Engineer: One arginine stands out at this site: a positive charge on the target, ringed by prolines and small nonpolar residues, and the starting nanobody meets it with an acidic framework residue. The target is a DUF1573 domain-containing protein from an uncultured Alistipes species, perhaps one domain of it. Residues are numbered sequentially along each chain.
Target sequence: MRRRGPLAICCAALLFAGSCGRQQTAVPEQPVAVRTVTVTDSLLLRGGSDTIRLGRLHEGERARVGLQLRNGTDRPMVMLQHELTCGCIALEYDRRPVKPSEALSMQIDFDTRGLYGWQLKLFRLLPAGAREPLRIYVEAEVE
Starting nanobody: EVQLVESGGGLVQAGGSLRLSCVASGINSEDSLMAWYRQPPGNERDWVATIFRSQTVSADSVKGRFTVSRDNAKNTLYLQMNSLEPEDTATYYCWDLYRYIWGQGTLVTVSS

In silico complex, binder last:
Amino acid sequence: MRRRGPLAICCAALLFAGSCGRQQTAVPEQPVAVRTVTVTDSLLLRGGSDTIRLGRLHEGERARVGLQLRNGTDRPMVMLQHELTCGCIALEYDRRPVKPSEALSMQIDFDTRGLYGWQLKLFRLLPAGAREPLRIYVEAEVE
Amino acid sequence: EVQLVESGGGLVQAGGSLRLSCVASGINSEDSLMAWYRQPPGNERDWVATIFRSQTVSADSVKGRFTVSRDNAKNTLYLQMNSLEPEDTATYYCWDLYRYIWGQGTLVTVSS
Repeated sequence: MRRRGPLAICCAALLFAGSCGRQQTAVPEQPVAVRTVTVTDSLLLRGGSDTIRLGRLHEGERARVGLQLRNGTDRPMVMLQHELTCGCIALEYDRRPVKPSEALSMQIDFDTRGLYGWQLKLFRLLPAGAREPLRIYVEAEVE
Repeated sequence: EVQLVESGGGLVQAGGSLRLSCVASGINSEDSLMAWYRQPPGNERDWVATIFRSQTVSADSVKGRFTVSRDNAKNTLYLQMNSLEPEDTATYYCWDLYRYIWGQGTLVTVSS
């Protein structure tokens, strides 16, 4: 019975652990660090859409990207409602009224846990007085 | 002519409650974007809460303590303020954000 195998392969484990730790850490992929959309009276009446492209992500990453909603109207803008269609998207923003020509800063968090392949996730924004929502798509390739 | 008149302010101990009123005339407040603002002594006016139709949003600093409502029959907005703290001391204003009109304000003083 030979009890001694070649157990001298411990050095390869260090390279594997270092590679896995760095690649699996949530490092934001930032092809679009901050996206700007101008909210006009036409957009409030007819709605609109915009697509935020995140590029390639590894499953388990949390991507964080900024959206600036510039108030292109002559009135204060207030975000009263948003609608998420996926638990994978979270939004963070100040509900304070935004003066004309100023912007509402919104943080979008995209959680890729359990997602694979091409992803297109929708959320809707409904400012006060809007007749149609602003539709925001978050696009990524999750591998 | 559009007018907004705030009332209900006064002196209250910390932990107490007050209800502010804003009576609107010359407009239907339900058709406008209405807000409560406050101005602490020696400071800038700061946003408290917004109401549009039946929907409301509030500043994080007052969330869970302050509630905005409207009585459409009386064309009156309310700000229910609970668990008041000394930092809530301010003149409170009702604002029509679409028309840039506000009232004269009502003073709230919260003592320790």
What does the binder hold, and how is each swap judged?

Analyst: That arginine is target Arg96, in a salt bridge with binder Asp46. Beside it, framework Trp47 packs on target Arg95, Arg96 and Pro97. CDR1 and CDR2 cover target Val78, Leu80, Gln81, Ala128 and Gly129, while CDR3 lies over Arg75, Pro76 and Pro97. Nothing here is measured in a lab: the structures are computed, and each effect is called from how well a structure prediction model rates the interface.

Engineer: Start in CDR2, where binder Val57 packs on target Arg95. What would you expect if Val57 to Leu were applied and then tested against the target?

Analyst: Expect roughly unchanged binding, so the parent sequence stays. The modelled Leu57 still packs on Arg95 and also reaches Leu80. The extra contact probably adds little, as both side chains are nonpolar and close in size.

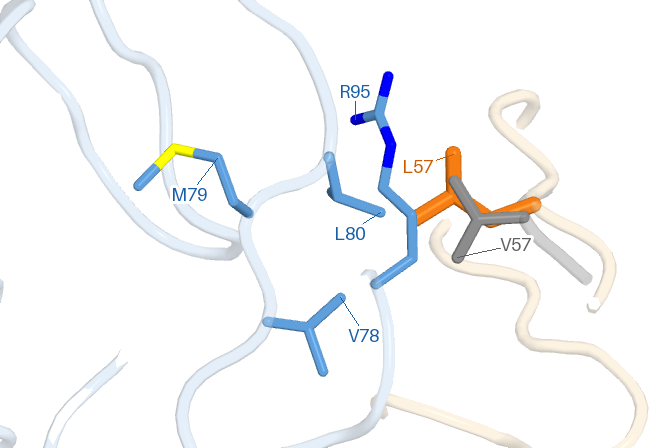
Binder Val57 to Leu, with the old side chain in gray, the new one in orange and target Val78, Met79, Leu80 and Arg95 in blue. Dashes in these pictures mark polar contacts in a single prediction; only those that persist from model to model count as bonds in the text.

Engineer: Next, three swaps together: Leu33 to Phe in CDR1, Val57 to Ser in CDR2 and Tyr100 to Lys in CDR3. In the parent, Leu33 packs on target Val78, Val57 on Arg95 and Tyr100 on Pro76. Does this set reduce the binder's affinity for the target?

Analyst: Yes, predicted affinity drops by a large margin, and the parent sequence stands. The model can't place the new side chains reliably, so their contacts explain nothing, and the loss can't be pinned on any one swap.

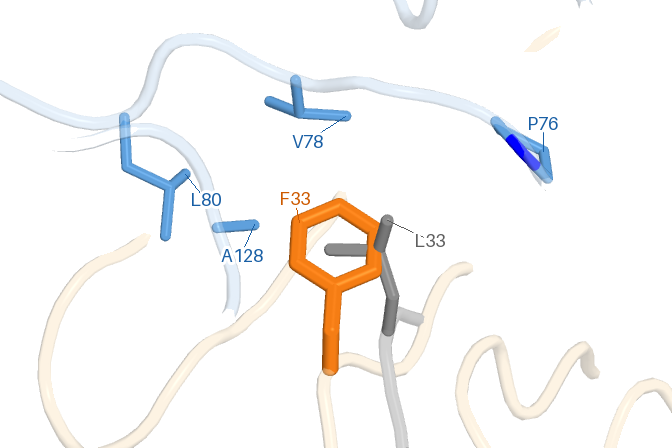
Binder Leu33 to Phe, near target Pro76, Val78, Leu80 and Ala128.

Engineer: Now Ser32 to Ala in CDR1 with Phe52 to Tyr in CDR2. Ser32 has no steady target contact; Phe52 packs on target Leu80, Ala128 and Gly129. Could this pair weaken the interaction?

Analyst: Unlikely; the prediction is plainly stronger binding, and both swaps enter the parent sequence. Tyr52 packs on the same residues as Phe52 did, and Ala32 still touches nothing steadily. The listed contacts don't explain the gain, nor do they show which swap matters.

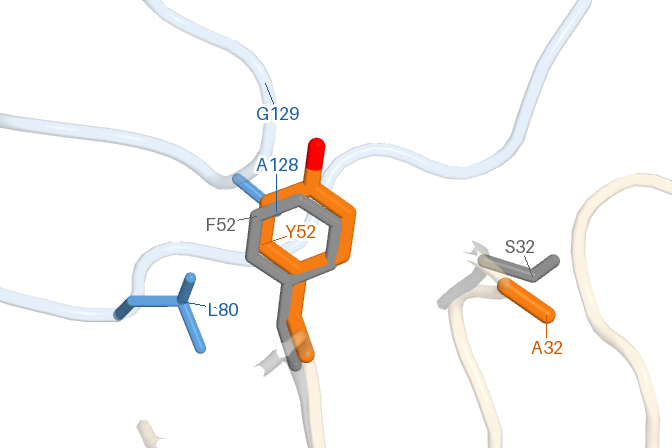
Binder Phe52 to Tyr and Ser32 to Ala, with target Leu80, Ala128 and Gly129.

Engineer: Gln55, also in CDR2, packs on target Leu80 and Gln81 and hydrogen-bonds to Gln81. Should Gln55 to Ala go into the affinity-maturation round?

Analyst: Optional; predicted binding seems unaffected, and the parent sequence keeps Gln55. Ala55 still packs on Leu80 but gives up Gln81. That polar contact seems to contribute little by itself.

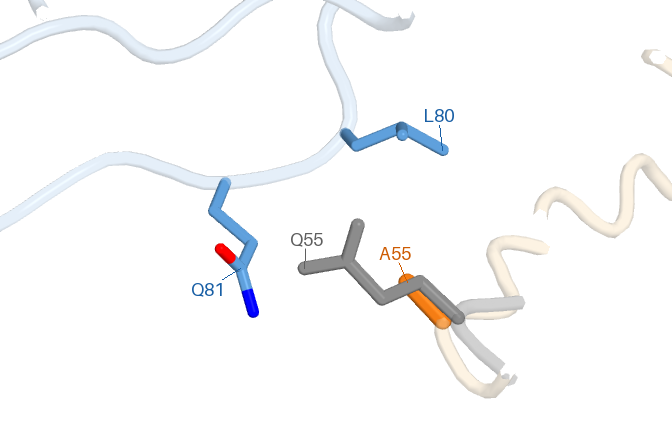
Binder Gln55 to Ala, beside target Leu80 and Gln81.

Engineer: Take the same position with a charge: Gln55 to Arg, joined by Tyr100 to Val in CDR3, where Tyr100 packs on target Pro76. Does this pair strengthen how the binder holds onto the target?

Analyst: No, binding is predicted to get much weaker, and the parent sequence is unchanged. Arg55 makes only marginal contact with Leu80 and Gln81, and Val100 has no steady contact. Lost packing at both places is a likely reason, though the two swaps can't be separated.

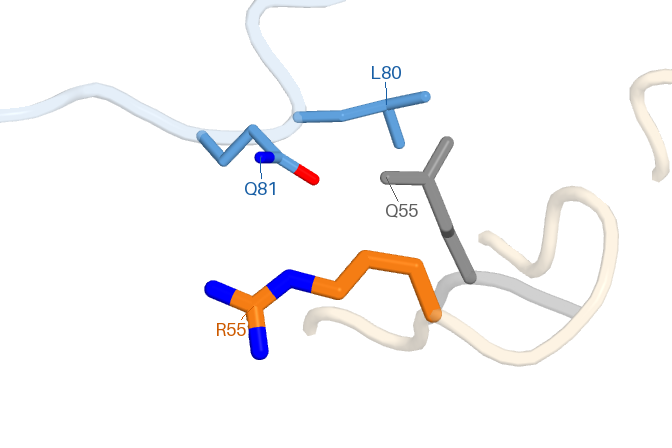
Binder Gln55 to Arg, beside target Leu80 and Gln81.

Engineer: Here is a broader variant: Tyr52 to Trp, Val57 to Phe and Tyr98 to Asp. Tyr52 packs on target Leu80, Ala128 and Gly129; Val57 on Leu80 and Arg95; and Tyr98, in CDR3, on Arg75. Could you give me your best estimate of whether it strengthens, weakens or preserves binding?

Analyst: Preserves it, by this computed estimate, so the parent sequence remains. Trp52 keeps only Leu80, Phe57 holds both its contacts, and Asp98 hardly meets Arg75 despite the opposite charge. Binder Tyr100 gains target Pro100, while Thr50 loses Val78 and Gln55 its hydrogen bond to Gln81. Gains and losses may offset one another.

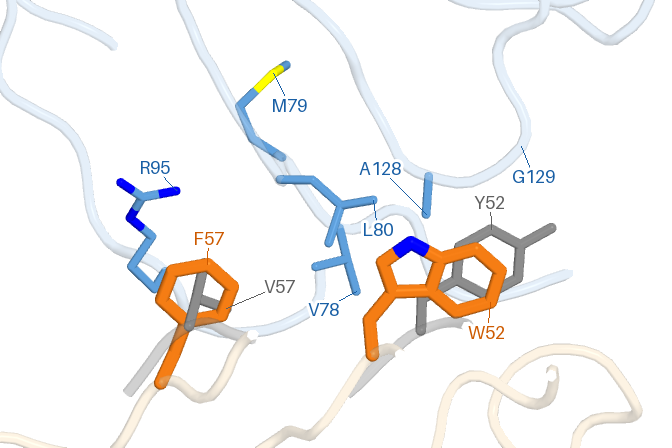
Binder Val57 to Phe and Tyr52 to Trp, with target Val78, Met79, Leu80, Arg95, Ala128 and Gly129.

Engineer: What would you expect from Tyr52 to Met, Gln55 to Leu and Val57 to Asp, all in CDR2? The old residues cover target Leu80, Gln81, Arg95, Ala128 and Gly129, and Gln55 hydrogen-bonds to Gln81.

Analyst: Expect weaker binding, by the prediction; the parent sequence holds. Asp57 forms a salt bridge with target Arg95, as does binder Asp60, and the backbone of binder Ser58 hydrogen-bonds to it. But binder Lys63 now sits near Arg95 with the same charge, and neither Met52 nor Leu55 keeps Leu80. The new charge pairing probably doesn't repay that lost nonpolar contact, though the swaps remain entangled.

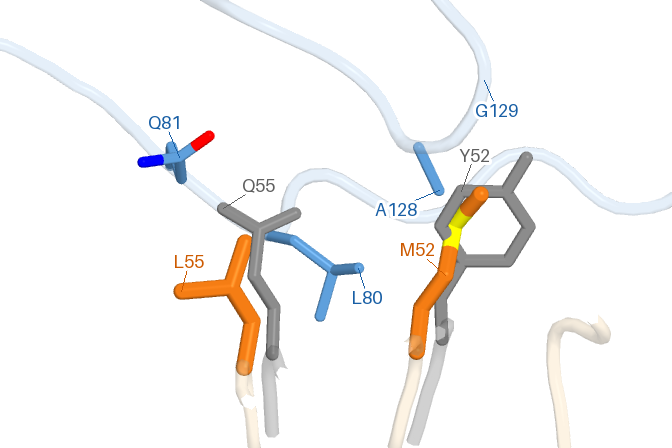
Binder Tyr52 to Met and Gln55 to Leu, with target Leu80, Gln81, Ala128 and Gly129.

Engineer: Ser58 sits at the edge of CDR2 with no steady target contact. Does Ser58 to Tyr reduce the binder's affinity for the target?

Analyst: No, predicted affinity seems steady, and the parent sequence stays as it is. Tyr58 finds no steady contact either, which fits the flat result.

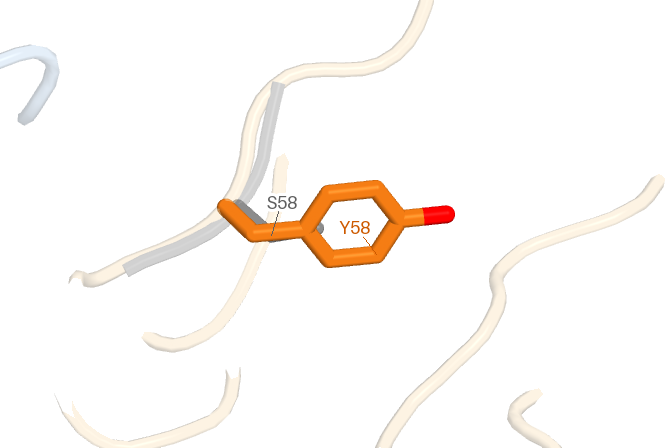
Binder Ser58 to Tyr, with no target residue close enough to be drawn.

Engineer: Back to CDR1, where Leu33 packs on target Val78 and Ala128. Could Leu33 to Gln weaken the interaction?

Analyst: Yes, it likely weakens it, and the predicted drop is large. The parent sequence keeps Leu33. The model gives Gln33 no dependable position, so its contacts can't be read. A polar side chain is probably a poor match for nonpolar Val78 and Ala128.

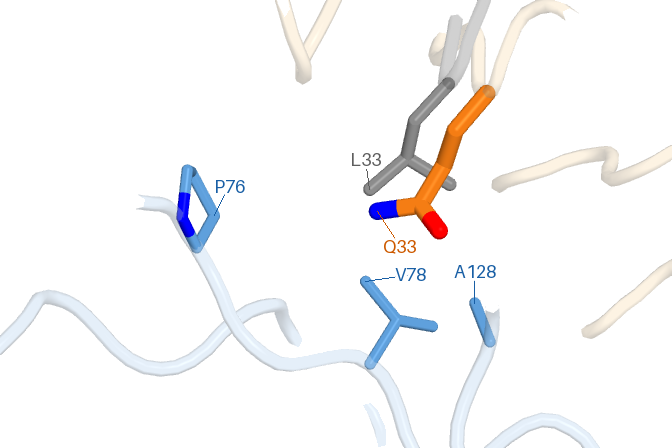
Binder Leu33 to Gln, near target Pro76, Val78 and Ala128.

Engineer: Should Val57 to Gln, together with Tyr100 to Asp, go into the affinity-maturation round? Val57 packs on target Leu80 and Arg95, and Tyr100 on Pro76.

Analyst: No; the pair is predicted to undermine binding, and the parent sequence stands. Gln57 keeps its packing and adds hydrogen bonds to Arg95 and to the backbone of Leu80. Binder Trp95 picks up Pro76, and Tyr98 hydrogen-bonds to the backbone of Ala128. Asp100, however, has no steady contact. Losing the aromatic ring there may outweigh the new polar contacts.

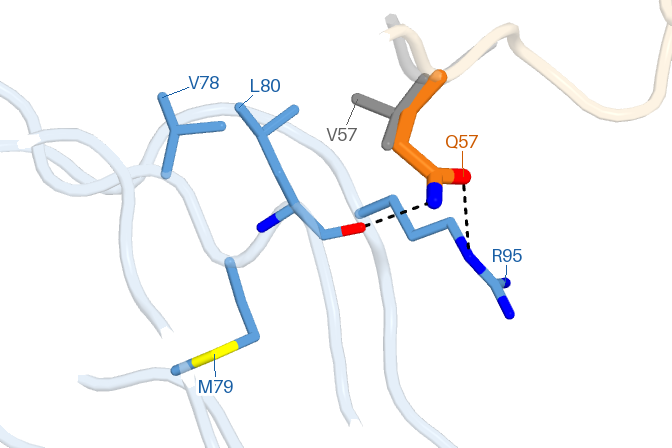
Binder Val57 to Gln, with target Val78, Met79, Leu80 and Arg95.

Engineer: Tyr98 alone, then, which packs on target Arg75 from CDR3. Does Tyr98 to Val strengthen how the binder holds onto the target?

Analyst: No, binding is predicted to get weaker, so Tyr98 stays in the parent sequence. Val98 is smaller, has no aromatic ring and makes no steady contact, which is the likely reason.

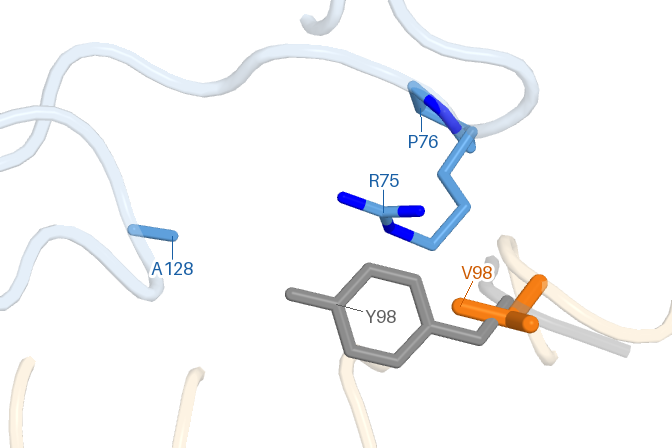
Binder Tyr98 to Val, near target Arg75, Pro76 and Ala128.

Engineer: And Tyr98 to Trp, with the same Arg75 contact at stake? Could you give me your best estimate of whether it strengthens, weakens or preserves binding?

Analyst: Strengthens, by this computed estimate, and Trp98 joins the parent sequence. It packs on target Arg75, Ala128 and Gly129 and hydrogen-bonds to the backbone of Pro76. The larger aromatic surface probably accounts for the wider contact, and as a lone swap it earns the credit.

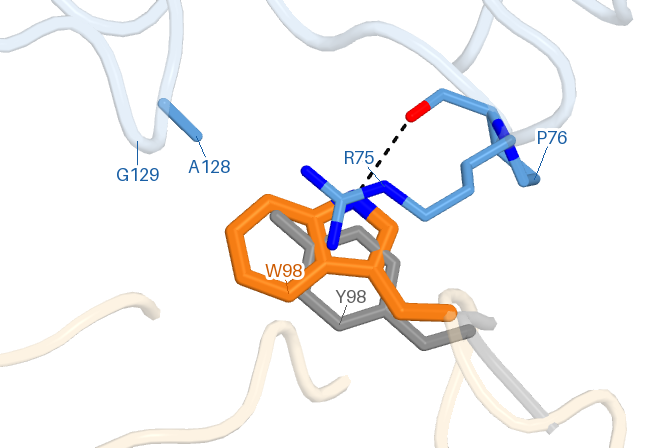
Binder Tyr98 to Trp, with target Arg75, Pro76, Ala128 and Gly129.

Engineer: What would you expect from Tyr52 to Phe, Trp98 to Gly and Tyr100 to Asp? Tyr52 packs on target Leu80, Ala128 and Gly129, Trp98 has the contacts you just gave, and Tyr100 packs on Pro76.

Analyst: Expect weaker binding, by the prediction; the parent sequence is kept. Phe52 retains every contact of Tyr52, but Gly98 and Asp100 have none that are steady. Binder Trp95 gains Pro76 and Pro97, apparently too little to replace two lost aromatic side chains in CDR3.

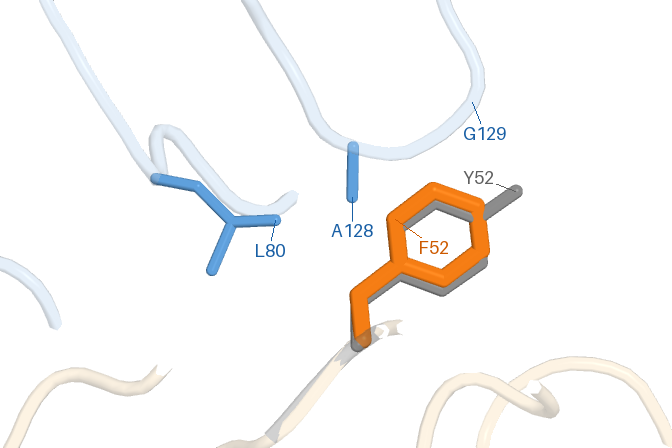
Binder Tyr52 to Phe, with target Leu80, Ala128 and Gly129.

Engineer: Does the set Tyr52 to Leu, Gln55 to Ser and Trp98 to Leu reduce affinity? Gln55 now packs on and hydrogen-bonds to target Gln81, while Tyr52 and Trp98 are as before.

Analyst: Yes, predicted affinity falls sharply, and the parent sequence stays. Leu52 loses Gly129, Ser55 keeps only the hydrogen bond, and Leu98 holds only Arg75. Binder Thr50 also lets go of Val78. Smaller side chains covering less of the target are a plausible shared cause, with no single culprit.

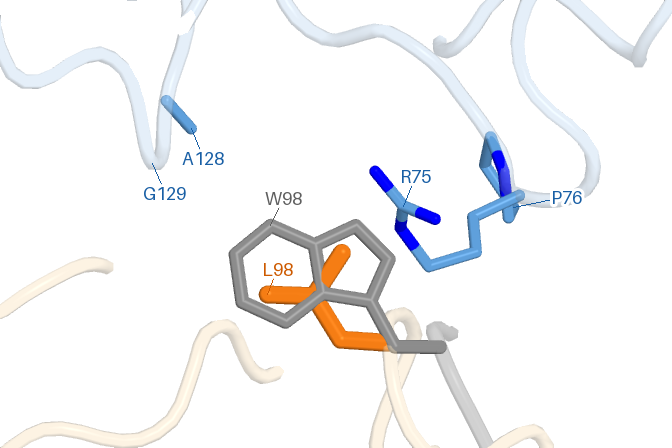
Binder Trp98 to Leu, with target Arg75, Pro76, Ala128 and Gly129.

Engineer: Could Leu33 to Asn weaken the interaction, given that Leu33 packs on target Val78 and Ala128?

Analyst: Yes, it likely weakens it, by the model's reckoning, and Leu33 remains in the parent sequence. Asn33 has only slight contact with both residues, and binder Gln55 stops packing on Gln81. Again, a polar group probably suits this nonpolar patch badly.

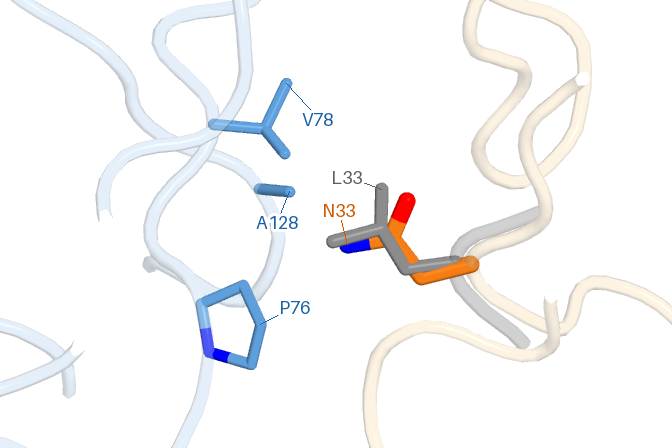
Binder Leu33 to Asn, near target Pro76, Val78 and Ala128.

Engineer: Its neighbour Met34 has no steady target contact. Should Met34 to Leu go into the affinity-maturation round?

Analyst: Optional; predicted binding seems unaffected, and the parent sequence keeps Met34. Leu34 doesn't touch the target steadily either, so little change is unsurprising.

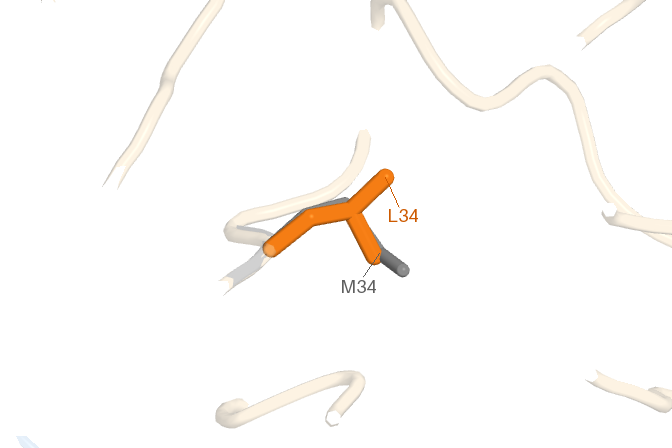
Binder Met34 to Leu, with no target residue close enough to be drawn.

Engineer: Consider Asp31 to Asn in CDR1 with Gln55 to Ile and Val57 to Leu in CDR2. Asp31 has no steady contact, Gln55 packs on and hydrogen-bonds to target Gln81, and Val57 packs on Leu80 and Arg95. Does this set strengthen how the binder holds onto the target?

Analyst: Yes, it is predicted to strengthen binding, and all three swaps enter the parent sequence. Ile55 packs on Leu80 and Gln81 without the hydrogen bond, Leu57 keeps its contacts, and Asn31 still has none. Thr50 loses Val78 and Tyr52 loses Gly129. Nonpolar Ile55 against Leu80 may help, but the gain belongs to the set.

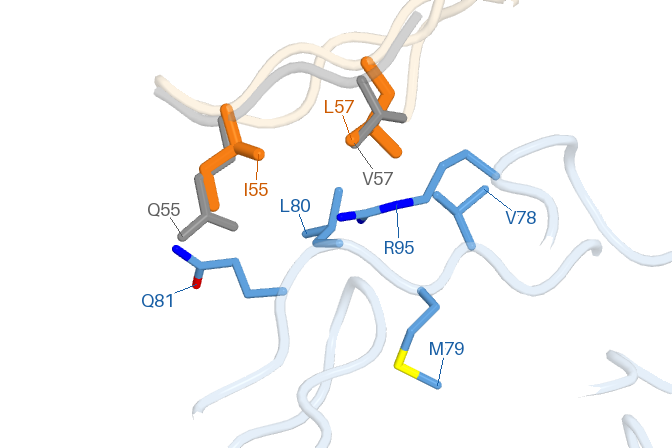
Binder Val57 to Leu and Gln55 to Ile, with target Val78, Met79, Leu80, Gln81 and Arg95.

Engineer: Which design stands as the overall best, and how does it compare with the start?

Analyst: The parent sequence as it now reads, with Asn31, Ala32, Tyr52, Ile55, Leu57 and Trp98. It is predicted to bind far better than the starting nanobody.
Final sequence: EVQLVESGGGLVQAGGSLRLSCVASGINSENALMAWYRQPPGNERDWVATIYRSITLSADSVKGRFTVSRDNAKNTLYLQMNSLEPEDTATYYCWDLWRYIWGQGTLVTVSS

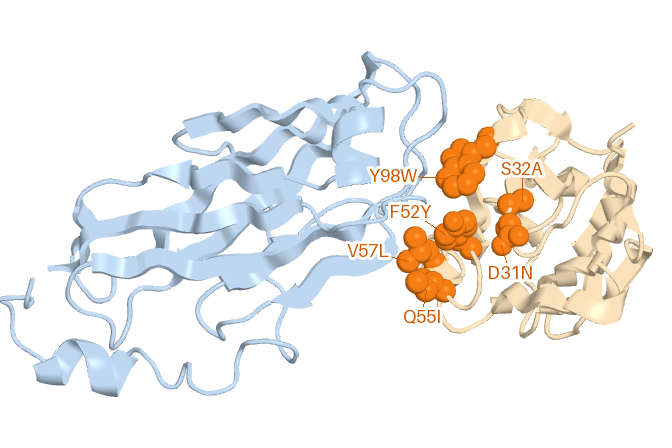
The whole final complex, with the target in pale blue, the binder in pale orange and the side chains that differ from the start as orange spheres.

Engineer: So what does this target want from a binder?

Analyst: The predictions favor a broad aromatic side chain at binder position 98, over target Arg75, Pro76, Ala128 and Gly129. Trp beats Tyr there and Val falls short, each tested alone. Asp98 appears only in a mixed variant that holds level, so it isn't cleanly judged.

At position 33, they favor keeping nonpolar Leu against Val78 and Ala128 and avoiding polar Gln or Asn. In CDR2, Tyr52 is the best-supported choice over Leu80 and Ala128, though its gain arrives alongside Ala32. Position 55 tolerates Ala, and Ile belongs to a winning set; Arg, Leu and Ser appear only in losing sets, so their own effects are unclear. Position 57 accepts Val or Leu near Leu80 and Arg95, and extra polar or charged contacts there bring no demonstrated benefit.

Tyr100 is worth keeping on Pro76: every variant that replaces it scores worse, though always with other swaps present. Asp46 and Trp47, never varied, still hold Arg96 and its neighbours in the final model, so leaving them alone is the cautious choice. Swaps at positions 34 and 58, away from the target, look neutral. Whether any of these designs truly binds is unknown.